Scientist: This site mixes charged and nonpolar chemistry: several arginines lie among glutamates and hydrophobic side chains, so a binder has to balance charge pairing, packing and the cost of taking polar groups out of water. The target is a bacterial bifunctional deaminase-reductase C-terminal domain-containing protein, and the binder is a nanobody.

The target sequence is: MTTFIIAALSGDGFIAKNPSHSSLSWRSQGDRQFFISRTREARVVVMGLNTAKTSRRPMPERLNIIYAKGKEELPQWQEFEGWEVTQKDPISLIQEIAERGYGEVAICGGQTIYTMFMEAGVVDKLYLTIEPILFGQGMTLFNKELDIKLELVGTKKLGEQTLLLEYNVLK

The starting nanobody is: EVQLVESGGGLVQPGGSLTLSCAASGFTFSDYVLAWYRQAPGKKRELVAYIDDEGDTGYMKSVKGRFTISRDNAKNSVYLQMNSLRAEDTAVYYCAADEDYSTEVYWGQGTLVTVSS

How do they meet?

Colleague: All the structures and binding effects here are computed, not measured. Numbering is sequential along each chain, not by an antibody scheme.

The binder's CDR2 residue Tyr50 and framework Leu47 lie against target Arg57 and Phe80. Binder Glu54 and Asp56 form salt bridges with target Arg40, and Asp98 in CDR3 pairs with target Arg57. Framework Met60, Lys61 and Lys64 cover the target stretch from Gln78 to Glu81.

Scientist: What does Tyr50→His do in CDR2?

Colleague: Predicted affinity decreases. Tyrosine rests on target Arg57, Pro60 and Phe80 and hydrogen-bonds to the Pro58 backbone. The histidine variant cannot be placed reliably, so it is only an inference that the smaller ring fails to span this patch. Tyr50 stays.

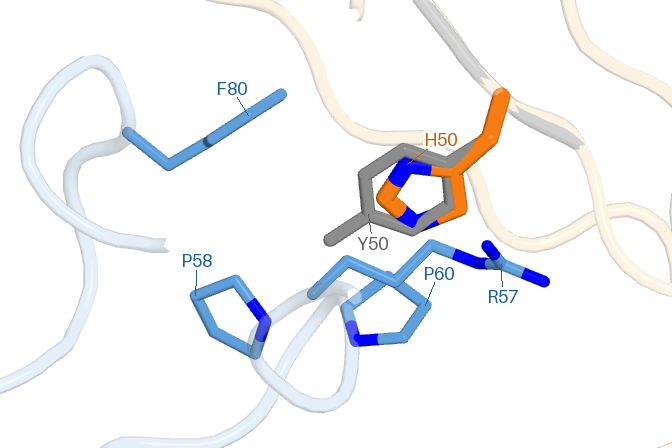
Tyr50→His overlaid on the earlier pose, with the old side chain gray, the new one orange, and target Arg57, Pro58, Pro60 and Phe80 blue. In every panel, a dashed line is a polar contact in that particular model; the discussion ignores those that don't recur across predictions.

Scientist: And Asp56→Ser in CDR2 with Tyr101→Phe in CDR3?

Colleague: Predicted binding is much stronger, and this becomes the working design. Serine replaces the salt bridge to target Arg40 with a hydrogen bond and stays against Pro60 and Glu61, perhaps relieving repulsion from that glutamate. Phe101 keeps target Ser55, exchanges Leu24 for Thr54, and hydrogen-bonds through its backbone to Ser22. Binder Glu54 and Thr57 also gain contacts. Neither substitution can take the credit alone.

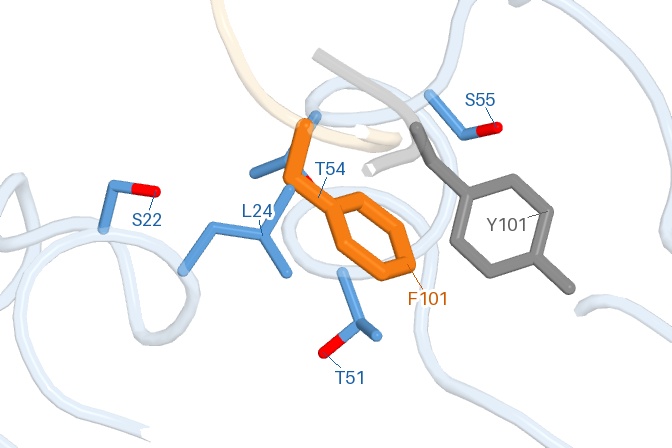
Tyr101→Phe near target Ser22, Leu24, Thr54 and Ser55, with the old binder overlaid on the new pose.

Scientist: What about Ser30→Arg in CDR1 with Asp52→Gly in CDR2?

Colleague: The pair is computed to be unfavorable and is dropped. Ser30 only grazes target Gln29, and arginine finds no lasting partner. Glycine gives up Asp52's salt bridge to target Arg62 and its packing on Ile36. The binder shifts, bringing its Asp53 to target Arg40 but also near the like-charged Glu61, and binder Asp31 and Tyr50 lose hydrogen bonds.

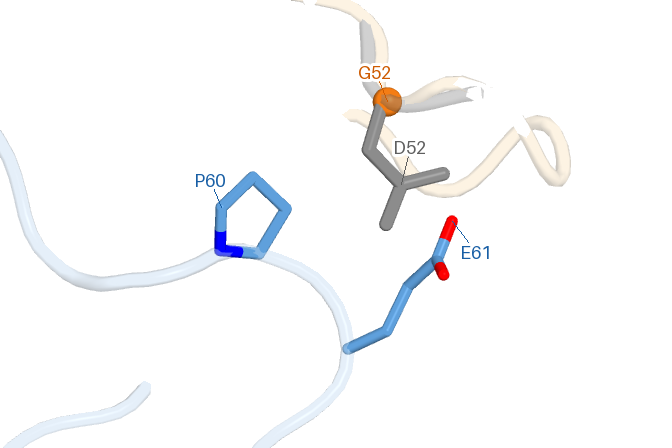
Asp52→Gly near target Pro60 and Glu61, with the old binder overlaid on the new pose.

Scientist: Suppose Ser56→Asp restores the original residue, alongside Phe101→Trp.

Colleague: Predicted affinity decreases sharply, so Ser56 and Phe101 remain. Aspartate recovers the salt bridge to target Arg40 but again sits beside Glu61. Tryptophan, though larger, only brushes target Ser22 and Leu24, losing phenylalanine's hold on Thr54 and Ser55. An added salt bridge does not guarantee a net gain.

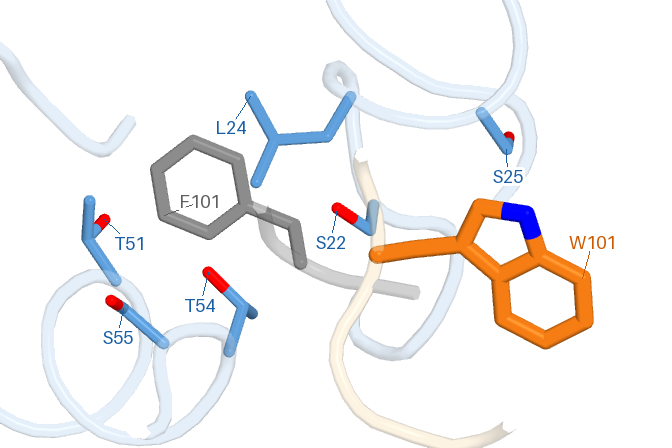
Phe101→Trp with target Ser22, Leu24, Thr54 and Ser55.

Scientist: How do Glu54→Leu in CDR2 and Glu99→Pro in CDR3 fare?

Colleague: Together they are computed to be favorable, and both enter the working design. Where glutamate lies on target Ile36, leucine covers Gln33, Ile36 and Ser37, plausibly because a nonpolar side chain is easier to bury against this helix. Proline gives up contact with target Leu24, but its binder neighbors gain hydrogen bonds, Asp98 to target Arg57 and Asp100 to target Ser55. Its rigid ring may help shape the loop.

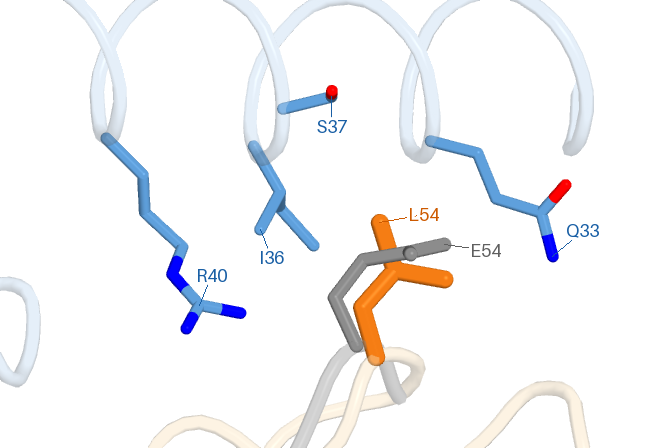
Glu54→Leu with target Gln33, Ile36, Ser37 and Arg40.

Scientist: What happens with Asp53→Asn in CDR2 and Asp98→Glu in CDR3?

Colleague: Predicted binding is much weaker, and neither is kept. Neutral asparagine loses the salt bridge to target Arg32. Glu98 still pairs with target Arg56 and Arg57, but its backbone hydrogen bond to Arg57 disappears, as do binder Asp100's contacts with target Ser55. The lost charge, a disturbed CDR3, or both could be responsible.

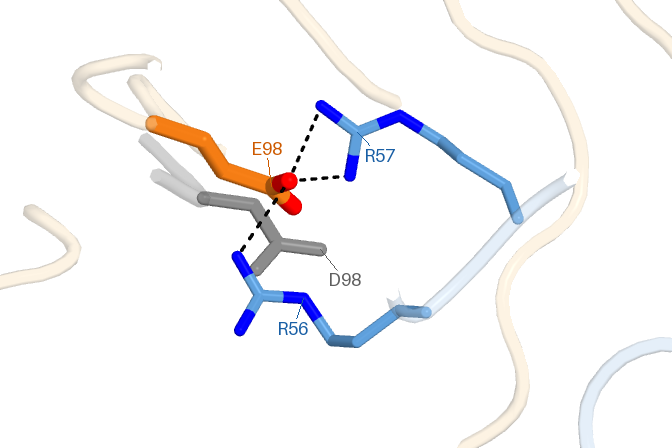
Asp98→Glu with target Arg56 and Arg57.

Scientist: And Asp52→Glu alone?

Colleague: Predicted affinity is essentially unchanged, so Asp52 stays. Glutamate preserves the salt bridge to target Arg62 and the contact with Ile36, and also reaches Pro60. Elsewhere one hydrogen bond forms and another breaks. This position seems to accept either length of acid.

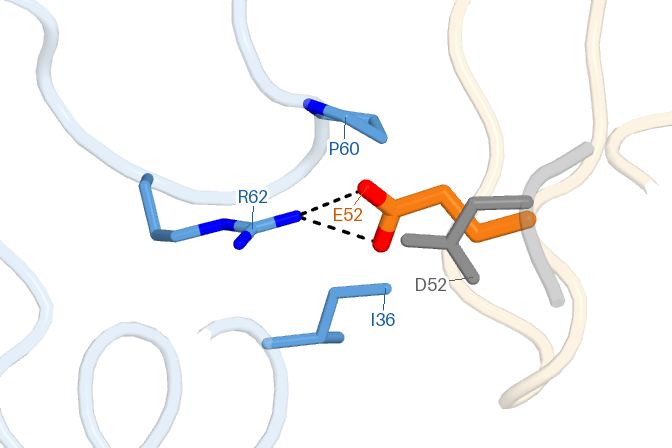
Asp52→Glu with target Ile36, Pro60 and Arg62.

Scientist: Staying in CDR2, what of Leu54→Thr with Gly55→Asn?

Colleague: That variant is computed to be strongly unfavorable and is set aside. Threonine keeps target Ile36 and hydrogen-bonds to Arg40, but no longer covers Gln33 and Ser37. Binder position 55 hardly reaches the target either way, though the loop may need glycine's backbone freedom. Binder Asp100 also loses contacts.

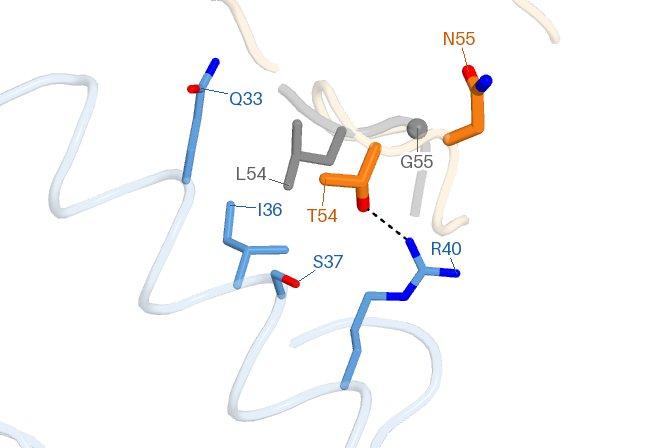
Leu54→Thr and Gly55→Asn with target Gln33, Ile36, Ser37 and Arg40.

Scientist: What does Asp100→Leu do in CDR3?

Colleague: Predicted affinity decreases greatly. Aspartate forms a salt bridge with target Arg57 and hydrogen-bonds to Ser55 and the Arg56 backbone. Leucine's side chain can do none of that and only skims the surface. As a lone substitution, it points directly to the value of this carboxylate, which is retained.

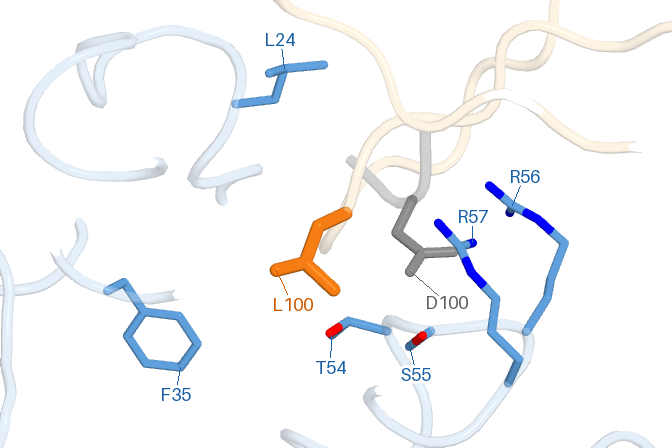
Asp100→Leu with target Ser55, Arg56 and Arg57.

Scientist: How about Asp52→Met with Gly58→Arg, both in CDR2?

Colleague: Predicted binding is far weaker, and the working design stands. No dependable pose emerges, so the new contacts are unknown. Methionine cannot replace the salt bridge to target Arg62, and arginine might crowd target Pro60, which glycine just reaches, but these explanations are tentative.

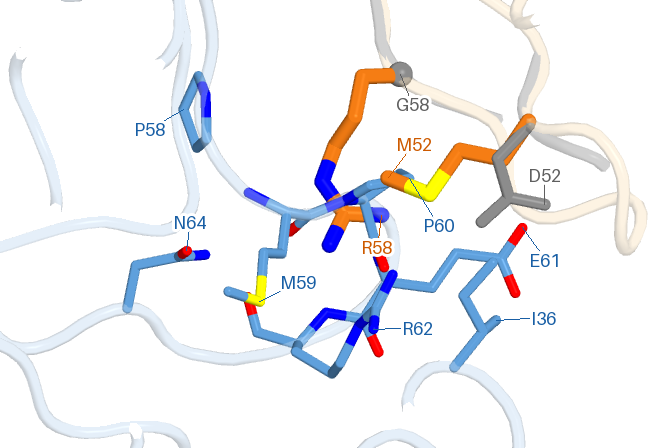
Asp52→Met and Gly58→Arg overlaid on the earlier pose, with target Ile36, Pro60, Glu61 and Arg62.

Scientist: What is the effect of Tyr50→Arg?

Colleague: It is computed to be highly unfavorable, so tyrosine remains. This variant also lacks a trustworthy pose. It removes the ring lying on target Arg57, Pro60 and Phe80, and would presumably put a positive charge beside that arginine.

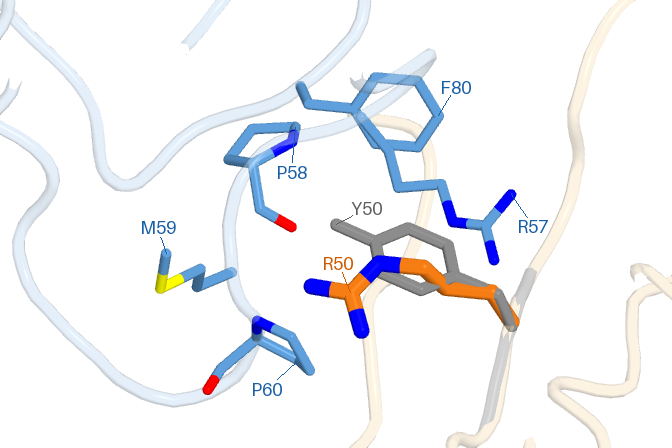
Tyr50→Arg overlaid on the earlier pose, with target Arg57, Pro58, Pro60 and Phe80.

Scientist: And Asp53→Glu?

Colleague: Predicted affinity increases, and Glu53 joins the working design. The salt bridge to target Arg32 survives, and the side chain now also lies along Arg32 and Ile36. The extra methylene appears to add packing without sacrificing the charge pair.

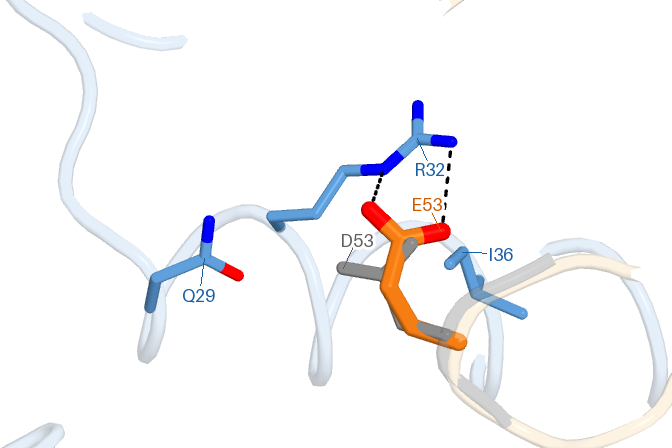
Asp53→Glu with target Gln29, Arg32 and Ile36.

Scientist: What follows from Leu54→His with Phe101→Leu?

Colleague: Predicted binding is much weaker, so both are discarded. Histidine contacts target Ile36 and Arg40 but, like threonine, leaves Gln33 and Ser37. Phe101, which in the working design now rests on target Leu24, gives way to a leucine that contacts target Arg57 and Ser55 instead. Binder Asp52 also slips off target Ile36. Either substitution could carry the cost.

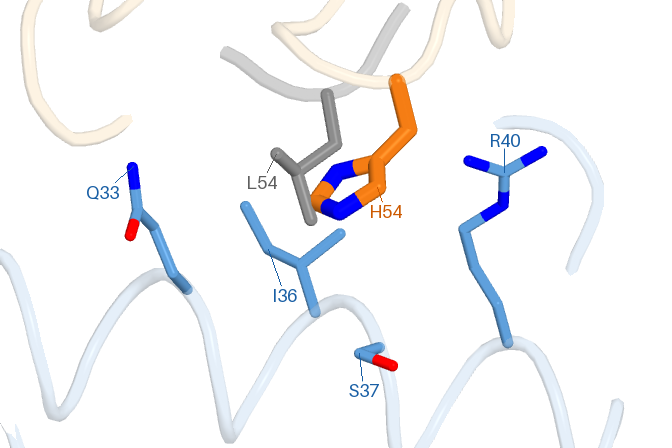
Leu54→His with target Gln33, Ile36, Ser37 and Arg40.

Scientist: In CDR3, what about Asp98→Ile with Pro99→Gln?

Colleague: Predicted affinity decreases, and the pair is not carried forward. Isoleucine touches target Arg56 but loses aspartate's salt bridges to Arg56 and Arg57. Glutamine trades proline's backbone hydrogen bond to target Arg56 for packing on Leu24 and Arg32. Binder Asp31 gains a salt bridge to target Arg32, apparently too little to compensate.

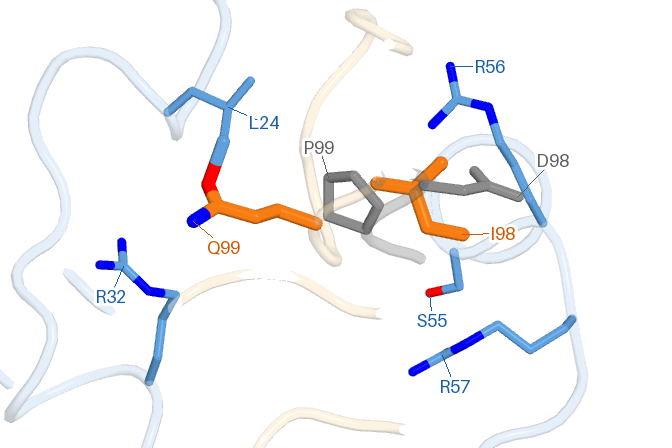
Asp98→Ile and Pro99→Gln near target Leu24, Arg32, Arg56 and Arg57, with the old binder overlaid on the new pose.

Scientist: How does Ser56→Glu combine with Asp100→Leu?

Colleague: The combination is computed to be very unfavorable and is rejected. Glutamate turns serine's hydrogen bond to target Arg40 into a salt bridge but brings negative charge close to Glu61. Leucine now finds target Phe35 and Met59, yet forfeits aspartate's polar links to Ser55 and Arg57. Binder Glu53 also loses its bridge to target Arg32. Since Asp100→Leu is already costly alone, the share due to Glu56 is unclear.

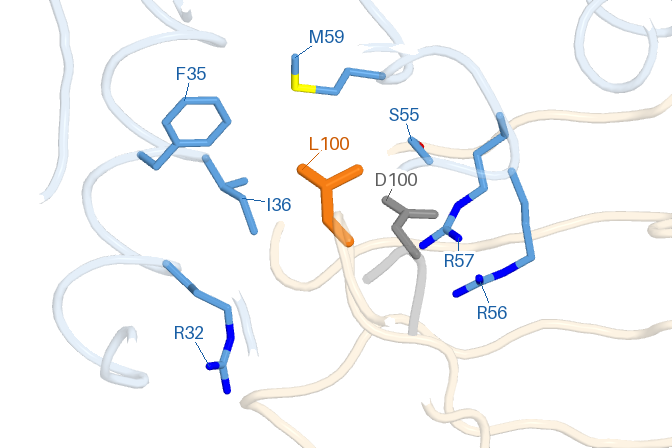
Asp100→Leu with target Phe35, Ser55, Arg57 and Met59.

Scientist: And Asp31→Leu in CDR1 with Tyr50→Gln?

Colleague: Predicted affinity decreases steeply, leaving the working design as it is. Leucine contacts target Gln29 much as aspartate does. Glutamine hydrogen-bonds to target Arg57 but loses Pro60, Phe80 and the Pro58 backbone, while binder Asp98 and Pro99 lose backbone hydrogen bonds. Given the other variants at position 50, the missing tyrosine is the likelier cause.

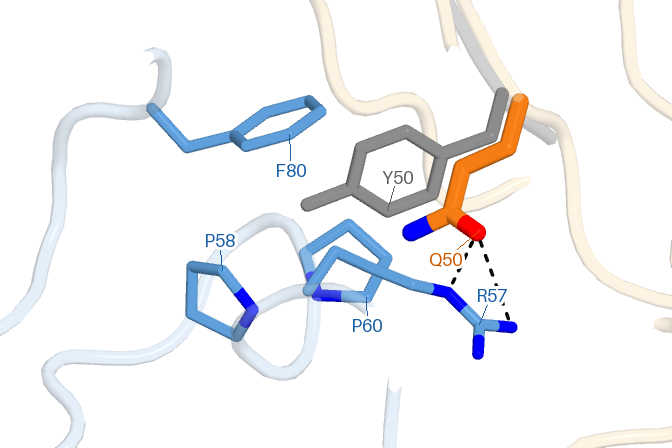
Tyr50→Gln with target Arg57, Pro58, Pro60 and Phe80.

Scientist: What about Thr57→Ala in CDR2 with Pro99→Gln?

Colleague: Predicted binding is about the same, so Thr57 and Pro99 stay. Alanine loses the side-chain hydrogen bond to target Glu61 but keeps the backbone one. Binder positions 98 and 99 lose their backbone bonds to the target, while binder Thr103 gains one to target Arg56. Neither replaced side chain seems essential here.

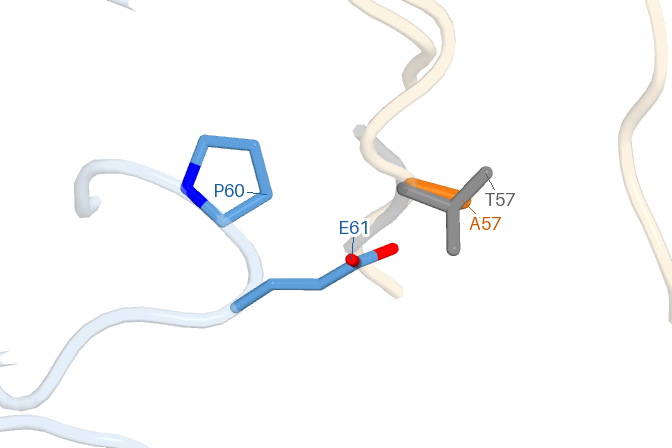
Thr57→Ala with target Pro60 and Glu61.

Scientist: And Tyr59→Phe, at the edge of CDR2?

Colleague: It is computed to be roughly neutral, and Tyr59 is kept. Either ring makes only glancing contact with target Glu79 and Phe80, so the hydroxyl probably contributes little.

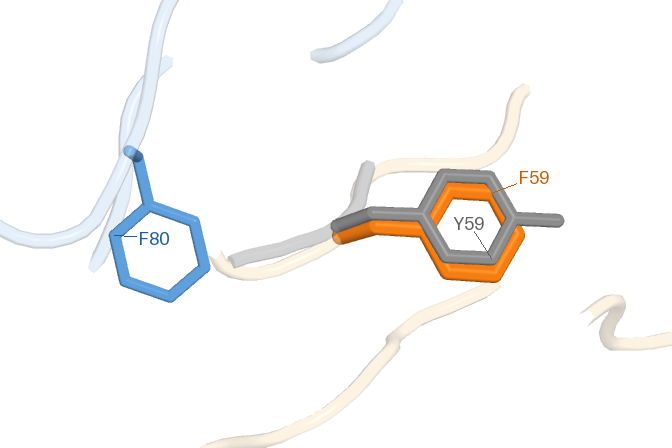
Tyr59→Phe with target Phe80.

Scientist: Which design comes out best overall?

Colleague: The one carrying Asp53→Glu, Glu54→Leu, Asp56→Ser, Glu99→Pro and Tyr101→Phe. Its predicted binding is much stronger than the starting nanobody's, and its interface is modelled with confidence.

Its sequence is: EVQLVESGGGLVQPGGSLTLSCAASGFTFSDYVLAWYRQAPGKKRELVAYIDELGSTGYMKSVKGRFTISRDNAKNSVYLQMNSLRAEDTAVYYCAADPDFSTEVYWGQGTLVTVSS

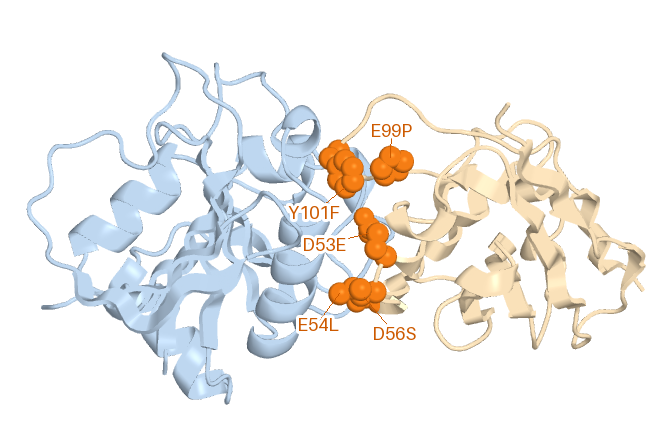
The final complex, with the target pale blue, the binder pale orange, and side chains that differ from the start as orange spheres.

Scientist: So what does this target want from a binder?

Colleague: The predictions favor tyrosine at binder position 50, spanning target Arg57, Pro60 and Phe80, together with well-placed acids. These are Asp or Glu at 52 for target Arg62, Glu at 53 for target Arg32, and Asp at 98 and 100 for the target's Ser55 to Arg57 loop. They also favor binder Leu54 against the target helix, a small neutral Ser56 beside target Glu61, and Phe101 in CDR3, although the evidence for these, and for Asp98, comes from paired substitutions. Binder positions 57, 59 and 99 appear more tolerant, and the framework contacts are untested.

The predictions argue against replacing binder Tyr50, removing the acids that pair with target Arg32, Arg56, Arg57 and Arg62, or giving up binder Leu54's coverage of the helix. More tentatively, they discourage pursuing target Arg40 with an acid that also lands beside target Glu61.